# Side-chain chemistry at a minibinder interface with a DUF2132 protein

A surface that mixes aromatic rings with charged and polar groups poses a chemical problem: a binder must cover the nonpolar atoms without leaving the polar ones cut off from hydrogen-bonding partners. The target here, a DUF2132 domain-containing protein from Pseudomonadota, presented such a surface across its helices and loops.

Target sequence: MTNPSAKDPLHGVTLEALLNRLVARFGWEQLAKRININCFKSDPSIKSSLKFLRRTPWARKEVEDLYLASLNDAHTTEPQPPADNPWNNRQRK

Starting minibinder, 86 residues: SIYFLLLLLAEKMIEAKKNGDLKKYKSYRNLSLFIADYAEHYIKNEPPDPKEAQEKFIEFLKGELEDDEGIDENDAKEFMEALLNQ

Computed backbone of the complex, before any changes:
């Protein structure tokens, strides 16, 4: 169980889990481009990044905002194949 | 000051690499990167109170020094003294 907290969807998600999900989705390279922080560029790891994010509220906010944006961006995420998409409806090529 | 801190940190990194202490070298390199990120952010976003910015930086540094097992306890004291020495 996570720490008791307000009725916020982020409170059910540890910072570690949130970061792991972003890295799985974007990779360290793309994550570093979206959030310009040297700890994502130079020998990045979950452990070192968590240390920095726990101490650095502005960086943590950027990471949290990116995660929330990824959850709210359903039509660009495409977790399922589109049922009737013009790109997928090409006859050949 | 931050300049004294960075100078001392660089000296400790050189010594660690020379001695083959890769854990210490990596920890101090990561600390240097965190300091650079922190300083760049505050320069770009200019906090309204320089004293508050310094206090937040001290709190940040204390946390990193306490959490990283690769940082020597005597070095951590020297780093904090270098930051606080004007």
């Amino acid at each position: 169980m996570t720490n008791p907290s307000a009725k916020d969807p982020l409170h059910g998600v540890t910072l570690e889990a949130l970061l792991n999900r972003l890295v799985a989705r974007f990779g360290w390279e793309q994550l570093a481009k979206r959030i310009n922080i040297n700890c994502f560029k130079s020998d990045p790891s979950i452990k070192s990044s968590l240390k920095f994010l726990r101490r650095t509220p502005w960086a943590r906010k950027e990471v949290e905002d990116l995660y929330l944006a990824s959850l709210n961006d359903a039509h660009t995420t495409e977790p399922q194949p589109p049922a009737d998409n013009p790109w997928n409806n090409r006859q050949r090529k | 000051s931050i300049y004294f801190l960075l100078l001392l940190l660089a000296e400790k990194m050189i010594e660690a690499k020379k001695n083959g202490d890769l854990k210490k070298y990596k920890s101090y390199r990561n600390l240097s990167l965190f300091i650079a990120d922190y300083a760049e952010h505050y320069i770009k976003n200019e906090p309204p109170d320089p004293k508050e910015a310094q206090e937040k930086f001290i709190e940040f540094l204390k946390g990193e020094l306490e959490d990283d097992e690769g940082i020597d306890e005597n070095d951590a004291k020297e780093f904090m003294e270098a930051l606080l020495n004007q």

All structures and effects on binding were computed, so they are presumably reasonable estimates, but none was measured. Each variant made one replacement in the incumbent, the best binder up to that point, and was compared with it.

## Binder helices 2 and 3

The predicted effect of Ala36Val was that binding became neither stronger nor weaker. The starting binder could not be placed reliably on the target, and a larger, branched side chain at this helix 2 position did not change that.

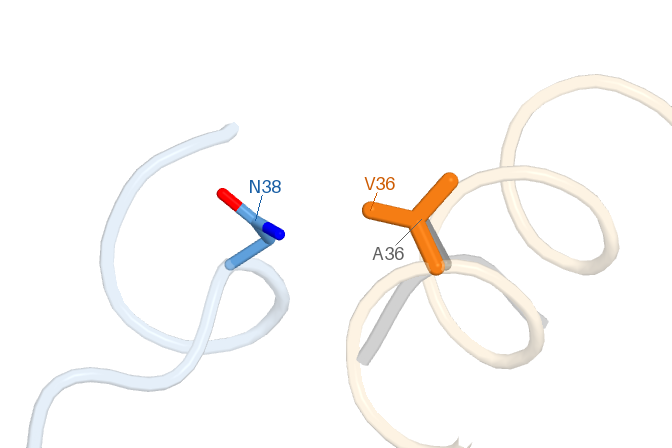
Ala36Val is shown with target Asn38, with the old side chain in gray, the new one in orange and the target in blue. These views use one predicted model apiece and draw its polar contacts as dashes; a bond that most other predictions lack is treated as absent in the text.

Glu64Arg, in helix 3, merited a look because it reversed a charge without moving predicted binding. Neither version had a dependable placement from which to read contacts.

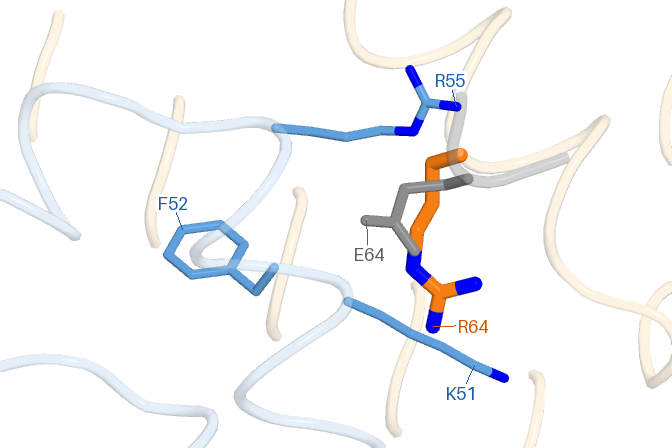
Glu64Arg is shown with target Lys51, Phe52 and Arg55.

Tyr38Phe was evaluated for its computed effect on binding, and the call was neutral. Removing the hydroxyl from this helix 2 ring left the binder's orientation unresolved.

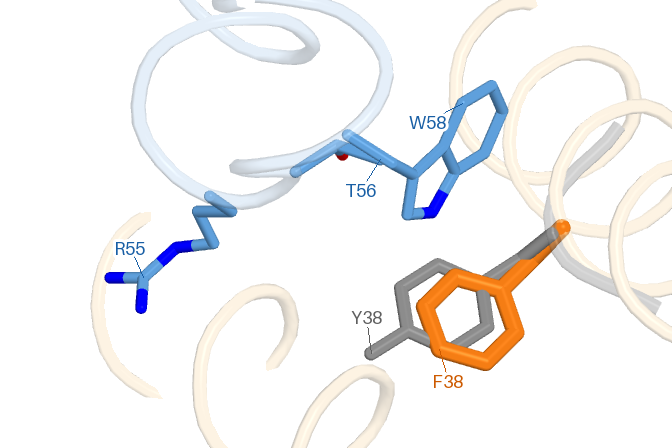
Tyr38Phe is shown with target Arg55, Thr56 and Trp58.

The expected effect of Phe60Gln was weaker binding. An aromatic ring in helix 3 became a polar amide, which may have removed useful nonpolar surface, although neither complex was defined well enough to confirm this. The starting design remained the incumbent.

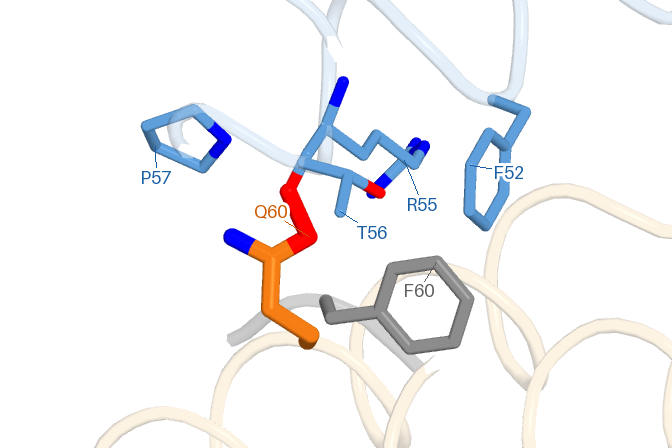
Phe60Gln is shown with target Phe52, Arg55, Thr56 and Pro57.

Glu64Met was of interest because it improved predicted binding, and it was carried forward. The binder now took a defined position, with Met64 lying against target Arg55. Since neither glutamate nor arginine had achieved this, a flexible, uncharged chain probably suited the hydrocarbon portion of the target arginine better than either charge did.

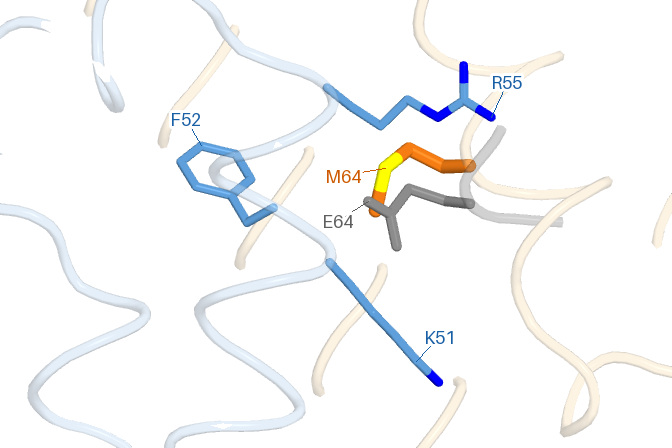
Glu64Met is shown with target Lys51, Phe52 and Arg55.

## Along the face of helix 2

Tyr38Val was assessed, and the prediction for binding was favorable. Tyrosine had rested on target Thr56, whereas valine met the ring of target Phe52. A compact nonpolar group may have let helix 2 sit better against this aromatic patch, though the earlier phenylalanine, tested without Met64, offered no direct comparison. Val38 joined the incumbent.

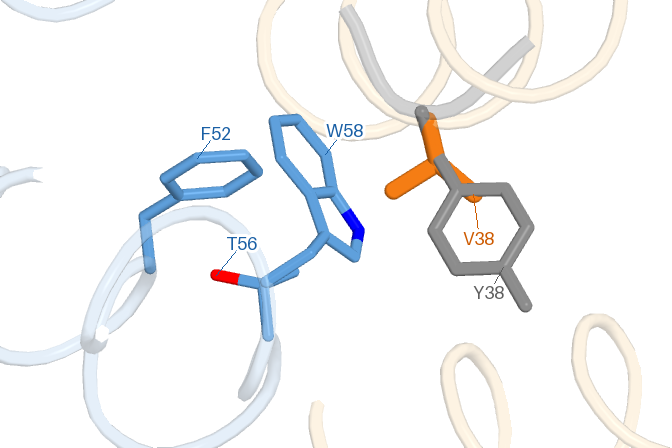
Tyr38Val is shown with target Phe52, Thr56 and Trp58.

The modelled effect of His41Tyr was much weaker binding. Histidine had lain against target Trp58, and with tyrosine the binder no longer had a reliable placement. The longer phenolic side chain may not have fitted where the smaller imidazole did.

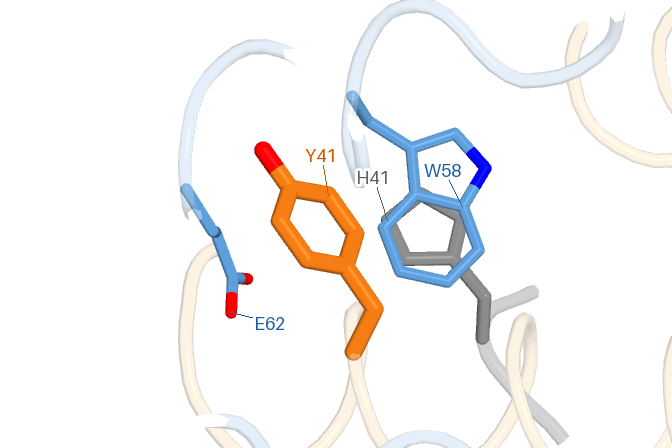
His41Tyr is shown with target Trp58 and Glu62.

Arg29Lys deserved a look because it left predicted binding about the same. Arginine had formed a salt bridge with target Asp43, while lysine only grazed target Ser42. That ion pair apparently contributed little here, and the incumbent kept Arg29.

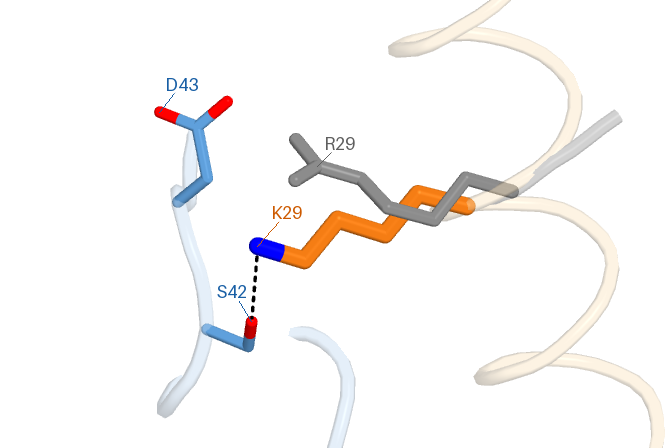
Arg29Lys is shown with target Ser42 and Asp43.

Phe34Tyr was evaluated, and the call on predicted binding was strongly unfavorable. Phenylalanine had nestled among target Cys39, Ser48 and Phe52, and adding a hydroxyl left the whole binding arrangement uncertain. The site plausibly lacked room for a longer side chain.

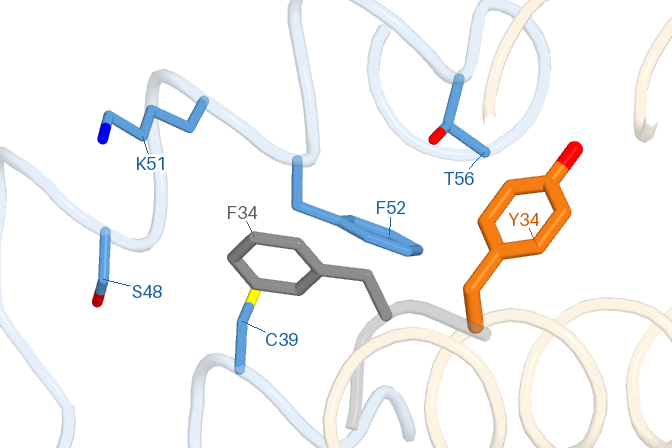
Phe34Tyr is shown with target Cys39, Ser48, Lys51, Phe52 and Thr56.

His41Leu was expected to make binding much weaker. Leucine still touched target Trp58, but the binder shifted. Its Asp37 moved from target Phe52 to Trp58, its Phe34 left target Cys39, and its Phe60 left target Thr56. New hydrogen bonds, from the binder's Leu33 backbone to target Asn38 and from its Glu40 to target Asn36, did not compensate. Together with the tyrosine result, this suggested that histidine's particular size and polarity mattered.

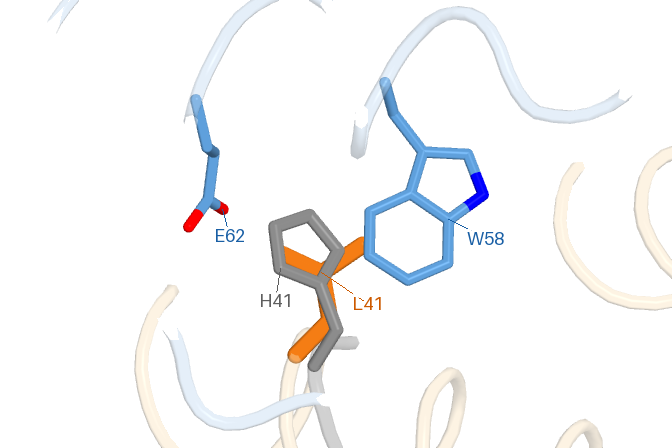
His41Leu is shown with target Trp58 and Glu62, with the old binder superimposed on the new pose.

## The loop between helices 2 and 3

Glu46Pro merited attention because it greatly improved predicted binding, and it was retained. Neither residue made a persistent contact with the target. Elsewhere, however, binder Asn30 gained hydrogen bonds to target Ser42 and Asp43, and the backbone of binder Leu33 bonded to target Asn38. Proline restricts backbone motion, so a stiffer loop may have helped seat helix 2, an indirect effect that the contacts alone could not establish.

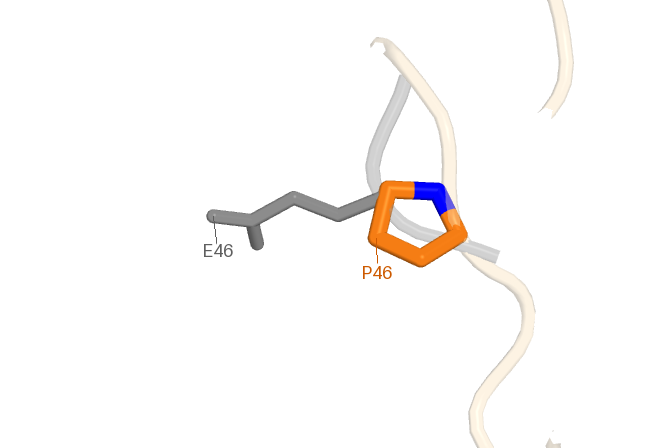
Glu46Pro is shown with the old binder superimposed on the new pose and no target residue near enough to draw.

## Opposite target Lys51 and Phe52

Phe34Asp was examined for its computed effect on binding, and the call was favorable. In the incumbent, the ring had touched target Asn38, Cys39 and Phe52, while aspartate kept only the Phe52 contact. Given the result with tyrosine, relief of crowding was a plausible explanation, and no salt bridge pointed to a role for the charge. Asp34 was carried forward.

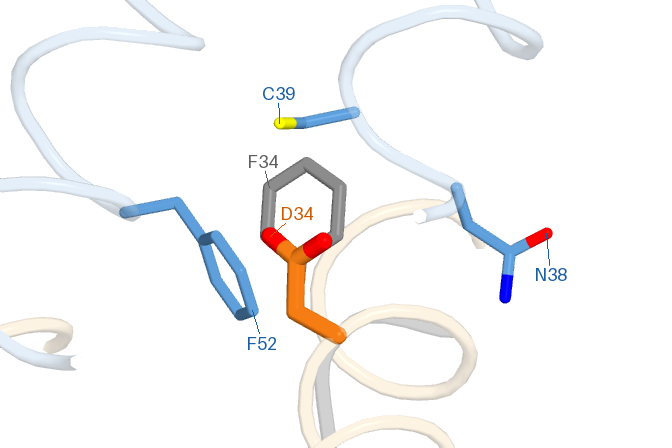
Phe34Asp is shown with target Asn38, Cys39 and Phe52.

The predicted effect of Met64Tyr was weaker binding. Methionine had lain along target Lys51 and Arg55 and made a backbone hydrogen bond to that lysine. Tyrosine retained only the packing against Lys51, although binder Asp37 gained contact with target Phe52. A rigid ring presumably followed these long basic side chains less well than methionine.

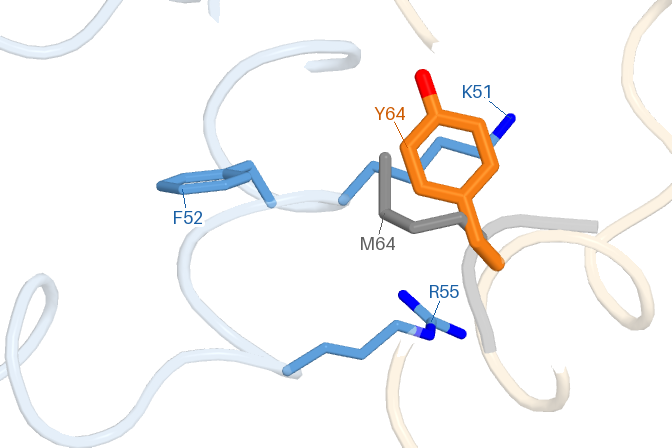
Met64Tyr is shown with target Lys51, Phe52 and Arg55.

## The polar and charged edges

Lys26Arg was worth noting because it did not move predicted binding. Both side chains, projecting from helix 2, only brushed target Asp43, so arginine's greater capacity for hydrogen bonding apparently went unused.

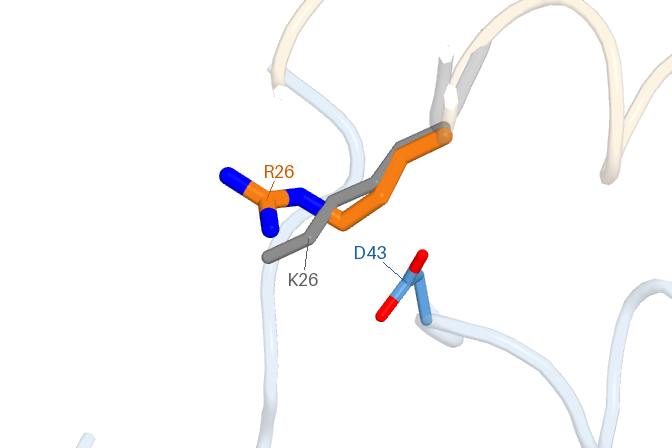
Lys26Arg is shown with target Asp43.

Gly63Trp, in helix 3, was evaluated, and the prediction for binding was neutral. Glycine's backbone had hydrogen-bonded to target Arg55. Tryptophan instead formed hydrogen bonds with target Lys51 and spread across target Lys51, Arg54 and Arg55. Meanwhile, binder Met64 lost target Arg55, and binder Asp37 exchanged target Ile37 for Phe52. Gains and losses seemingly cancelled, and Gly63 stayed.

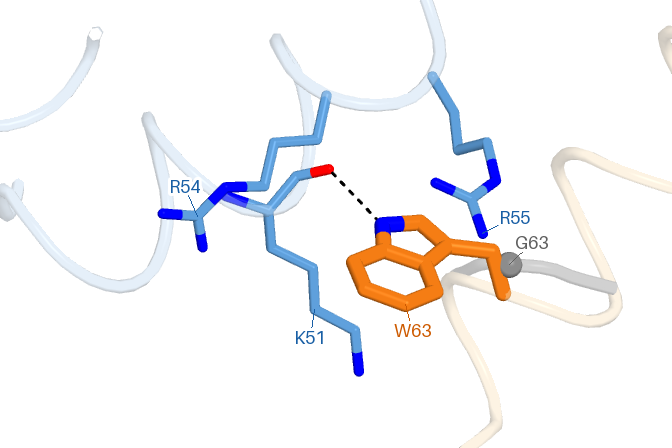
Gly63Trp is shown with target Lys51, Arg54 and Arg55.

Leu33Tyr was expected to make binding neither stronger nor weaker. Tyrosine preserved this helix 2 position's packing against target Asn38 and also reached target Ser42. However, its backbone hydrogen bond to Asn38 disappeared, as did the contact between binder Asp37 and target Ile37, perhaps offsetting the added surface.

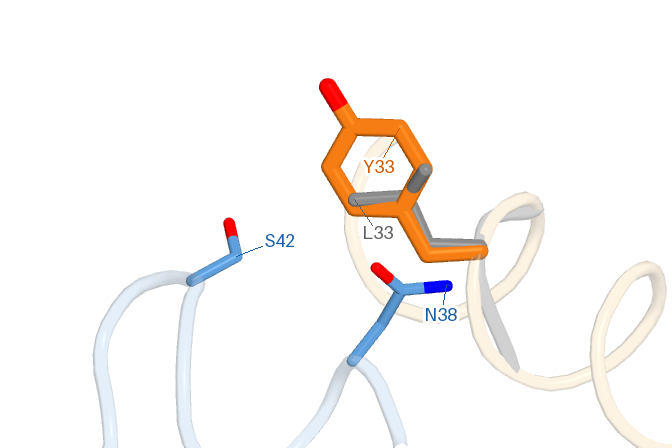
Leu33Tyr is shown with target Asn38 and Ser42.

Arg29Lys, now tested alongside Pro46 and Asp34, merited another look because predicted binding again held about level. This time lysine preserved the salt bridge to target Asp43 and added a hydrogen bond to target Ser42. Either basic residue appeared adequate, and the incumbent was unchanged.

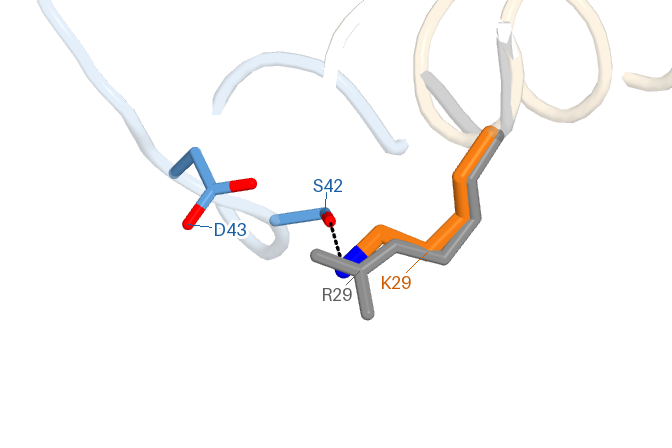
Arg29Lys is shown with target Ser42 and Asp43.

Glu66His was assessed for its modelled effect on binding, and the call was neutral. The backbone of this loop glutamate had hydrogen-bonded to target Lys51, whereas histidine made no lasting contact. The bond therefore seemed dispensable, but the replacement was not adopted.

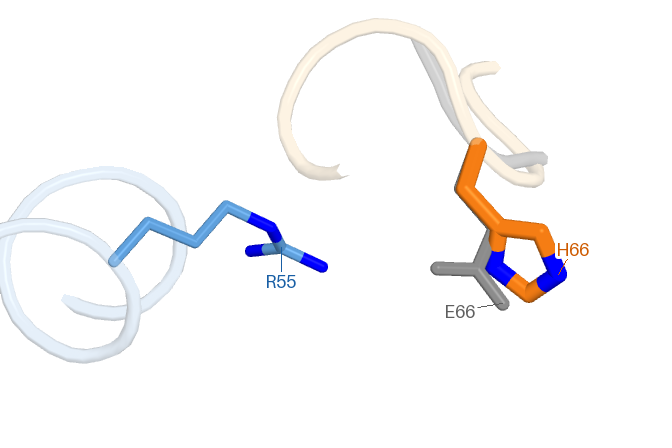
Glu66His is shown with target Arg55.

## The interface as a whole

The best design was Phe34Asp + Tyr38Val + Glu46Pro + Glu64Met. It was predicted to bind far better than the starting binder, with a confidently modelled interface.

Final sequence: SIYFLLLLLAEKMIEAKKNGDLKKYKSYRNLSLDIADVAEHYIKNPPPDPKEAQEKFIEFLKGMLEDDEGIDENDAKEFMEALLNQ

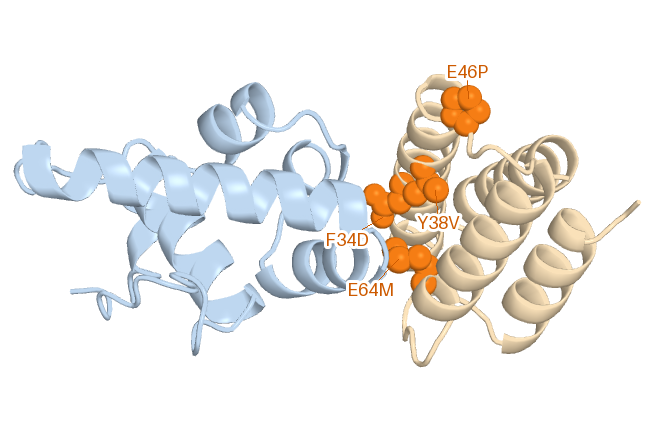
The final complex is shown with the target in pale blue, the binder in pale orange and side chains that differ from the start as orange spheres.

The predictions favored a binder whose helix 2 offered polar partners to the target's loops. Binder Arg29, for which lysine also served, paired with target Asp43, and binder Asn30 hydrogen-bonded to target Ser42 and Asp43. Binder Asp37 and the Leu33 backbone engaged target Asn38. Against the aromatic patch, compact side chains were preferred: binder Asp34 and Val38 on target Phe52, and binder His41 on target Trp58.

On helix 3, the predictions favored aromatic Phe60 against target Phe52, Arg55 and Thr56, and flexible, uncharged Met64 along target Lys51 and Arg55. Backbone hydrogen bonds from binder positions 63, 64 and 66, and a salt bridge from binder Asp68, also engaged these basic residues. Away from the contact surface, proline was preferred at binder position 46.

The predictions argued against tyrosine at binder positions 34, 41 and 64, leucine at 41 and glutamine at 60. Larger rings at 33 and 63 brought no net gain, suggesting that this target rewarded side chains sized to fit more than added bulk.